The target is restriction endonuclease subunit S from Bacteroidaceae, possibly a single domain of it.

Target sequence: MGKPNVRIAECLECTSSTLQESEVSEVGTYPVYGANGIVGYLDSYNTSDEAIIYIVKDGSGVGSVAYVKGRCSATGTLNILTAQKDYSLQFLYYLLKVFNYDPYKTGMAIPHIYFKDYGKTKIFCPSYNVQLLYARMLVAIDTKLLTEEKYLYRLNCQKQYLLRQMFI

Starting nanobody (VHH) binder, numbered sequentially along the chain: QVQLVESGGGLVQAGGSLRLSCAASGFTLPIINMAWYRQAPGKEREWVAAIIPKTGKLKYADSVKGRFTISRDNAKNTVYLQMNSLKPEDTAVYYCYVAAREPYWGQGTQVTVSA

All complexes described here are computed models, and the binding outcomes drawn from them are predictions, not measurements.

## Step 1: P30S/N33M/E102F

Relative to the starting design, P30S/N33M/E102F is predicted to improve binding, and it becomes the reference. In CDR1, Asn33 donates a hydrogen bond to the backbone of target Glu26 and rests against target Tyr41. Met33 gives up that bond, keeps Tyr41 and reaches target Val27. In CDR3, Glu102 only grazes target Ile38, whereas Phe102 lies against target Tyr33 and Ala66. Binder position 30 makes no lasting contact as proline or serine, while binder Ser25 gains one with target Tyr153. Nonpolar side chains plausibly suit these aromatic and aliphatic patches, although no single mutation can be credited.

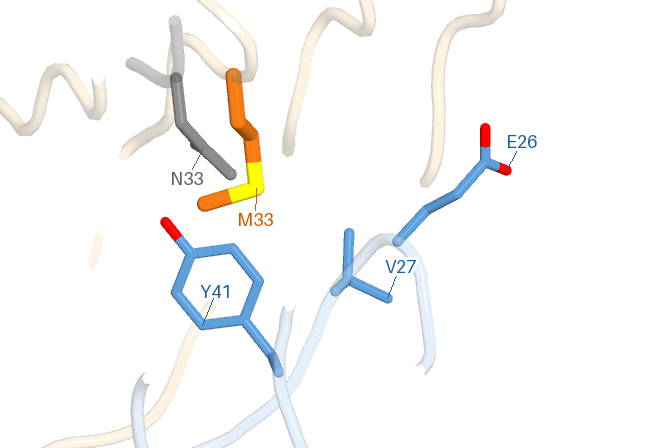
N33M beside target Glu26, Val27 and Tyr41, with the old side chain in gray, the new one in orange and target residues in blue. Throughout, dashed lines are the polar contacts of just the one model drawn; the text goes by what most predictions agree on, which may be fewer bonds.

## Step 2: R101Y

R101Y ranks far lower than the reference and is discarded. Arg101 in CDR3 forms a main-chain hydrogen bond with target Ile38, in a loop. Tyrosine could in principle make the same bond, but the variant cannot be placed reliably on the target, so its contacts offer no explanation.

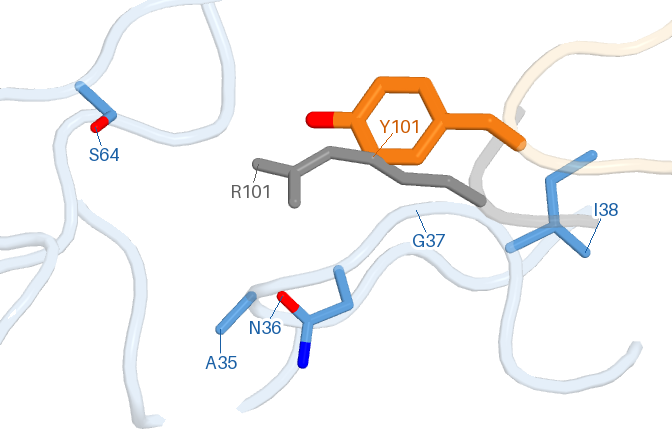
R101Y near target Asn36, Gly37 and Ile38.

## Step 3: G26N

G26N is expected to enhance affinity and is carried forward. Both glycine and asparagine at this CDR1 position only brush Tyr153, on a target helix, so the contacts do not account for the gain. Replacing glycine may restrict the flexibility of the binder loop.

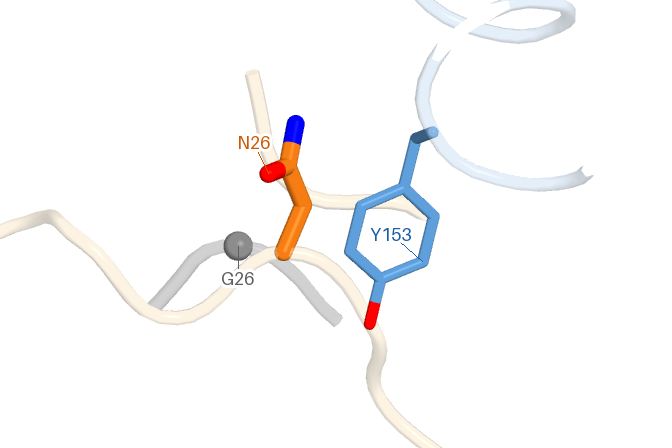
G26N next to target Tyr153.

## Step 4: A100V

With A100V the modelled interface is essentially unchanged, and the reference keeps Ala100. This CDR3 position has only marginal contact with target Ile38 in either form, so the added methyl groups apparently find little to bury.

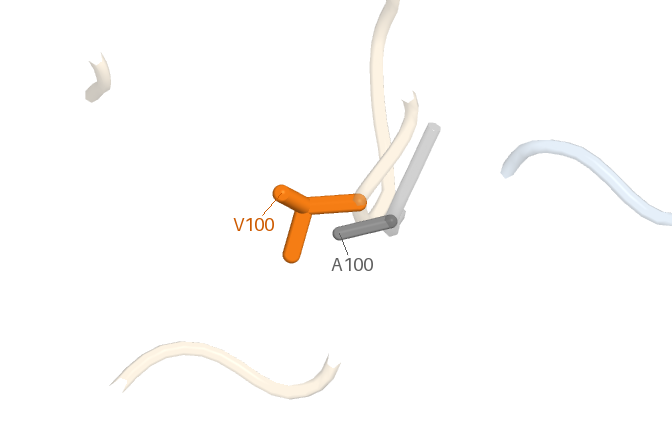
A100V, with no target residue near enough to be drawn.

## Step 5: N26Y/R101K/F102L

N26Y/R101K/F102L ranks about level with the reference and is not adopted. Tyr26 extends the faint contact of Asn26 into packing against target Lys150, Tyr153 and Arg154. Lys101 preserves the main-chain bond to target Ile38. Leu102 replaces the close fit of phenylalanine against target Tyr33 and Ala66 with glancing contacts to these and to Ile38, Tyr54 and Val68. A gain in CDR1 may offset a loss in CDR3, but the effects are not separated.

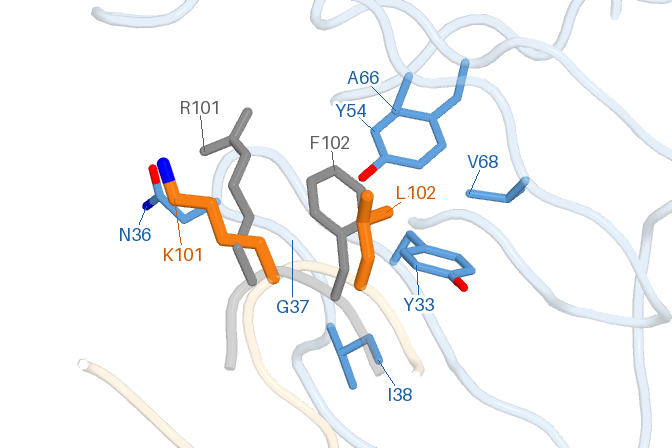
R101K and F102L among target Tyr33, Ile38, Tyr54, Ala66 and Val68.

## Step 6: I32L/M33K/F102Y

I32L/M33K/F102Y is predicted to impair binding severely, and the reference stands. In CDR1, Leu32 loses the hold that isoleucine has on target Ile38. Lys33 stays against target Tyr41 but exchanges Val27 for a hydrogen bond to the Glu26 backbone, resembling the original asparagine. Tyr102 leaves target Tyr33 and Ala66 and merely skims Ile38. Binder Tyr37 picks up target Thr29, but the loss of nonpolar packing at each mutated position probably outweighs this.

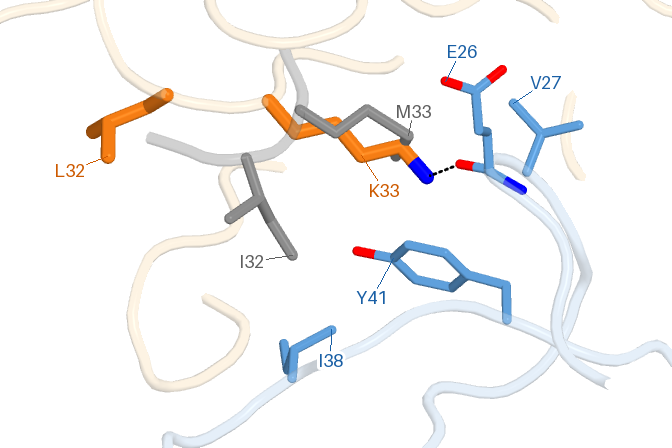
M33K and I32L with target Glu26, Val27, Ile38 and Tyr41.

## Step 7: N26G/I32L/R101K

N26G/I32L/R101K is far inferior by the score and is set aside. The binder shifts on the target: Leu32 again lacks the Ile38 contact, Lys101 abandons the Ile38 backbone for target Tyr153, and Gly26 moves from Tyr153 to the fringes of target Arg154, Cys157 and Gln158. Binder Gln1, Gln3 and Met33 lose target Leu146, Lys150 and Val27, respectively, while binder Val2 gains Arg154 and Glu44 settles against Tyr30 and Arg71.

N26G reverses a favorable mutation. Since Lys101 keeps its bond in step 5, and Leu32 also accompanies a large decline in step 6, I32L is another likely contributor, though it is never tested alone.

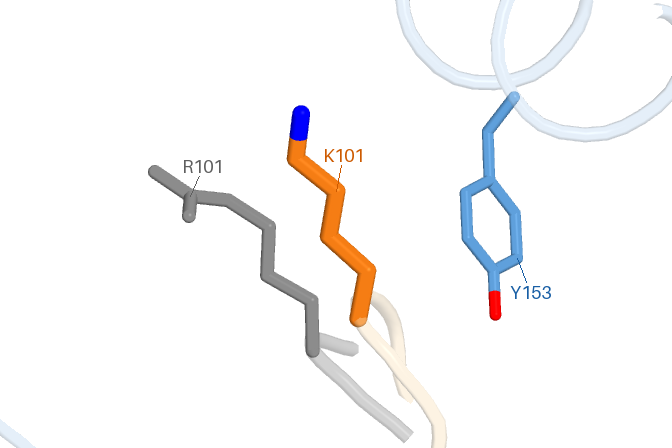
R101K and target Tyr153, with the previous binder superposed on the new pose.

## Step 8: I32Y

I32Y is expected to reduce affinity sharply, so Ile32 is retained. The reference isoleucine sits against target Ile38, whereas the tyrosine variant yields no dependable binding geometry. Together with the lost contact of leucine, this suggests that the site needs the compact, β-branched shape of isoleucine, and that hydrophobicity alone is insufficient.

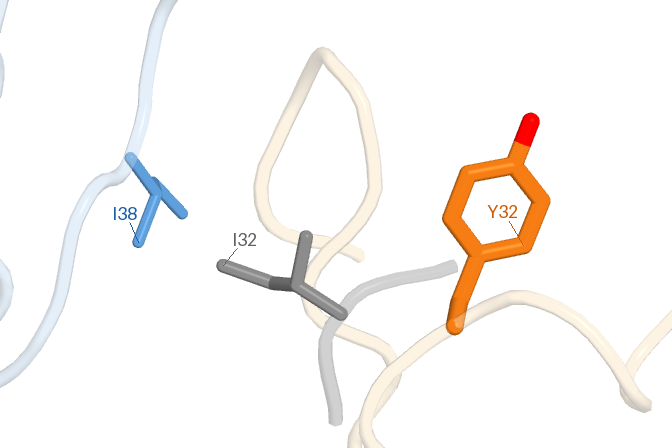
I32Y near target Ile38, with the variant superposed on the earlier design's pose.

## Step 9: A100L/R101Y/P103G

The modelled interface deteriorates with A100L/R101Y/P103G, which is not kept. Leu100, like alanine, remains peripheral to target Ile38, and Gly103 retains only a trace of the contact that the proline ring makes with it. Tyr101 keeps the main-chain bond to Ile38 and lies along target Asn36 and Gly37. Tyrosine can therefore be accommodated here, unlike in step 2, perhaps because glycine loosens CDR3, but the combination still falls short.

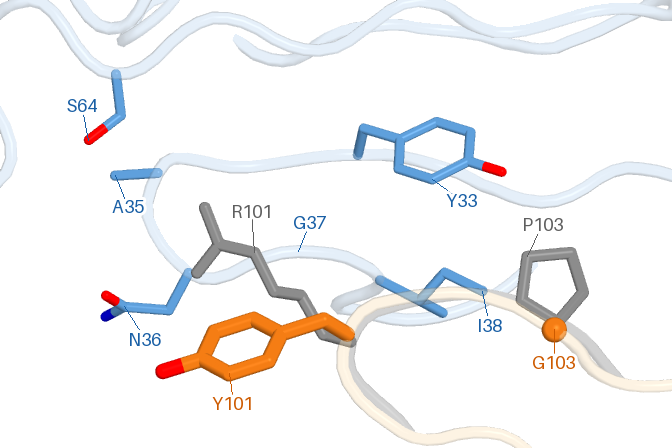
R101Y and P103G near target Tyr33, Asn36, Gly37 and Ile38.

## Step 10: F27Y/P103S

F27Y/P103S is superior by the score and becomes the reference. Position 27 in CDR1 has no persistent target contact with either ring. In CDR3, Ser103 trades the packing of proline against target Ile38 for light contacts with Pro31, Tyr33 and Ile38. These contacts do not explain the improvement. An effect on the conformation of either binder loop is possible, and the two mutations are not tested separately.

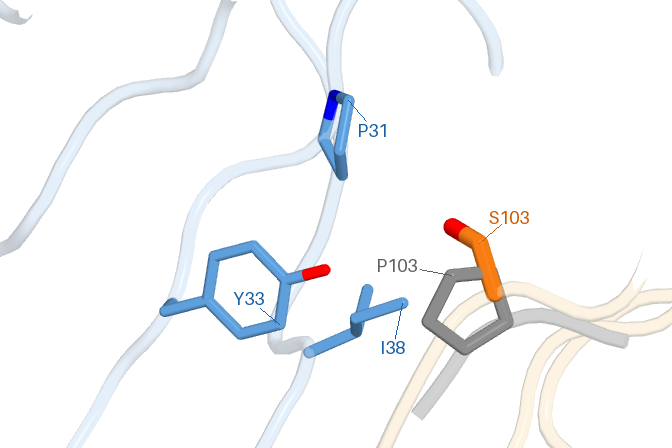
P103S beside target Pro31, Tyr33 and Ile38.

## Step 11: I52N/R101L

I52N/R101L ranks much lower, leaving the reference in place. Ile52 in CDR2 leans on target Glu26, and the more polar Asn52 does not maintain this contact. Leu101 preserves the main-chain bond to target Ile38 but lacks the contact that arginine makes with Gly37. Binder Gln3 also loses target Lys150. The main-chain bond thus appears insufficient when the surrounding packing is weakened.

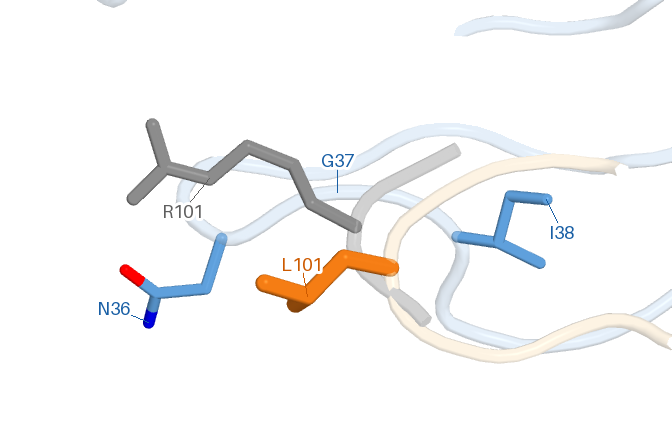
R101L next to target Asn36, Gly37 and Ile38.

## Step 12: Y97L/S103Y

A large loss of affinity is predicted for Y97L/S103Y, and it is rejected. Tyr97 in CDR3 both contacts and hydrogen-bonds to Tyr41, on a target strand, and leucine lacks the ring and hydroxyl for that role. Tyr103 adds considerable bulk where serine lightly meets target Pro31, Tyr33 and Ile38. The variant's placement is too uncertain to confirm either cause.

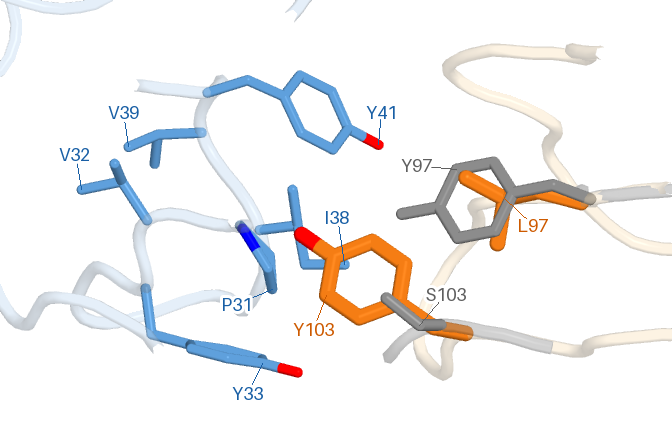
S103Y and Y97L near target Pro31, Tyr33, Ile38 and Tyr41, with the variant superposed on the earlier design's pose.

## Step 13: K57Y/A99K/R101H

With K57Y/A99K/R101H the modelled interface deteriorates markedly, and the reference is unchanged. In CDR2, neutral Tyr57 cannot form the salt bridge that lysine makes with target Glu26, and only skims that residue. Lys99 presses against target Ile38, where alanine just approaches Ile38 and Tyr41. His101 leaves target Gly37 and the Ile38 backbone for Tyr153.

The binder is displaced, with its Asn26, Tyr27 and Thr28 now meeting target Arg154, Tyr161 and Cys157. As in step 7, binder Gln1, Gln3 and Met33 lose Leu146, Lys150 and Val27. The new contacts seem a poor substitute for the original anchors.

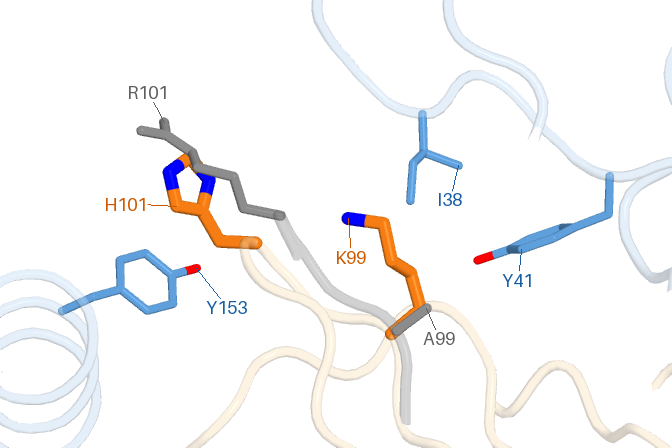
R101H and A99K with target Ile38, Tyr41 and Tyr153, the previous binder being superposed on the new pose.

## Step 14: A50L/K59Y/Y97F

A50L/K59Y/Y97F is far inferior by the score and is dropped. In the reference CDR2, Ala50 sits at the edge of target Val27, while Lys59 runs along target Glu26 and Val27 and forms a salt bridge with Glu26. The mutations add bulk at position 50, remove that positive charge, and delete the Tyr97 hydroxyl, the likely hydrogen-bond partner of target Tyr41. Any of these could matter, as no well-defined complex emerges.

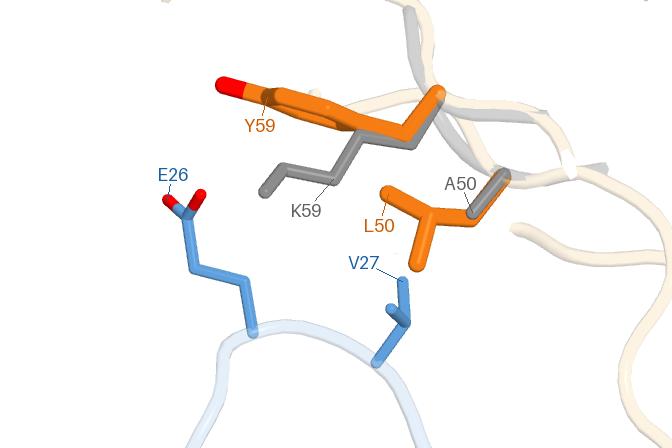
K59Y and A50L near target Glu26 and Val27, with the variant superposed on the earlier design's pose.

## Step 15: A100G/F102L

A100G/F102L is predicted to impair binding and is not carried forward. Gly100 grazes target Ile38 much as alanine does. Phe102 nests against Tyr33, Ala66 and Val68 on the target's strands, whereas Leu102 makes only loose contacts with Tyr33, Ile38, Tyr54 and Val68. As in step 5, leucine seems to cover this surface less well than a flat ring, although added flexibility from glycine may also contribute.

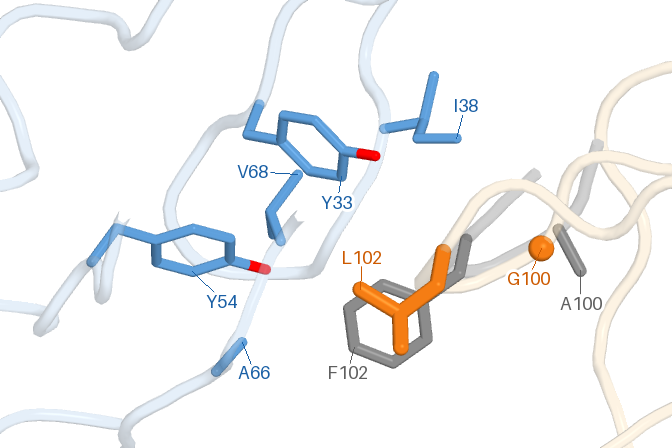
F102L and A100G with target Tyr33, Ile38, Tyr54, Ala66 and Val68.

## Step 16: K59S/R101P/S103R

K59S/R101P/S103R ranks far lower and is discarded. Ser59 lacks the charge and reach with which lysine engages target Glu26 and Val27. Pro101 has no backbone amide hydrogen and constrains CDR3, which could disrupt the main-chain pairing with target Ile38. Arg103 places a long, charged side chain where serine lightly meets target Pro31, Tyr33 and Ile38. These explanations remain tentative because the model finds no credible docking arrangement.

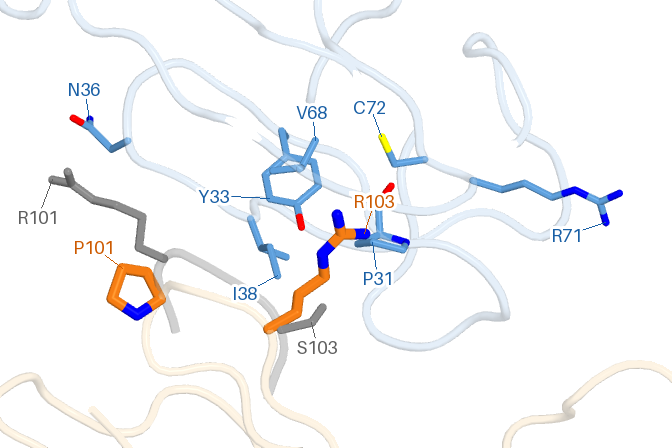
R101P and S103R near target Pro31, Tyr33, Asn36 and Ile38, with the variant superposed on the earlier design's pose.

## Resulting design

The best design is the reference from step 10, carrying G26N/F27Y/P30S/N33M/E102F/P103S. It ranks far higher than the starting nanobody, and its interface is predicted with confidence.

Final sequence: QVQLVESGGGLVQAGGSLRLSCAASNYTLSIIMMAWYRQAPGKEREWVAAIIPKTGKLKYADSVKGRFTISRDNAKNTVYLQMNSLKPEDTAVYYCYVAARFSYWGQGTQVTVSA

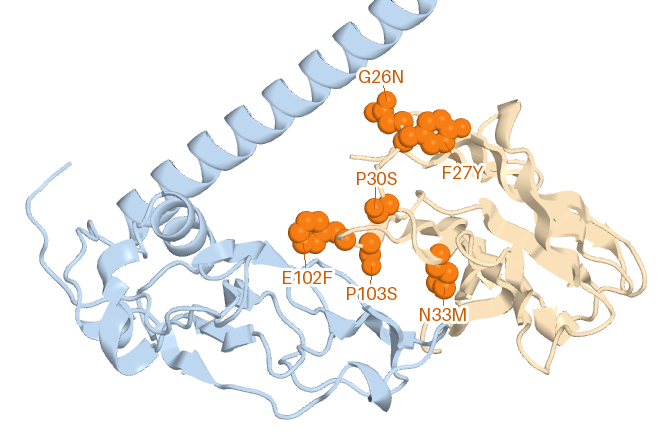
The whole final complex, with the target in pale blue, the binder in pale orange and side chains that differ from the start as orange spheres.

## What the predictions favor

The predictions favor shape-matched nonpolar contacts: binder Ile32 against target Ile38, Met33 against target Val27 and Tyr41, and Phe102 on the target surface formed by Tyr33, Ala66 and Val68. Around target Glu26 they favor positive charge from binder Lys57 and Lys59, supported by aliphatic Ile52. Binder Tyr97 supplies a ring and a hydrogen bond for target Tyr41, and Arg101 adjoins target Gly37 while pairing with the Ile38 backbone. Much of this evidence comes from combined mutations.

At the margin, binder Asn26 is preferred to glycine beside target Tyr153, Tyr27 and Ser103 are favored as a pair, and valine at position 100 adds nothing. The framework, never mutated, also contributes: binder Gln1 and Gln3 meet target Leu146 and Lys150, Tyr37 bonds to the Gly28 backbone, Trp47 covers Val27 and Gly28, and Glu44 forms a hydrogen bond with Tyr30 and a salt bridge with Arg71.

The clearest mutations to avoid are I32Y and R101Y, each strongly unfavorable on its own. Combinations are also disfavored when they include Leu32, remove either CDR2 lysine, replace Ile52 or Tyr97, or put a bulky residue at position 103. Leucine and tyrosine both make looser modelled contacts than phenylalanine at position 102.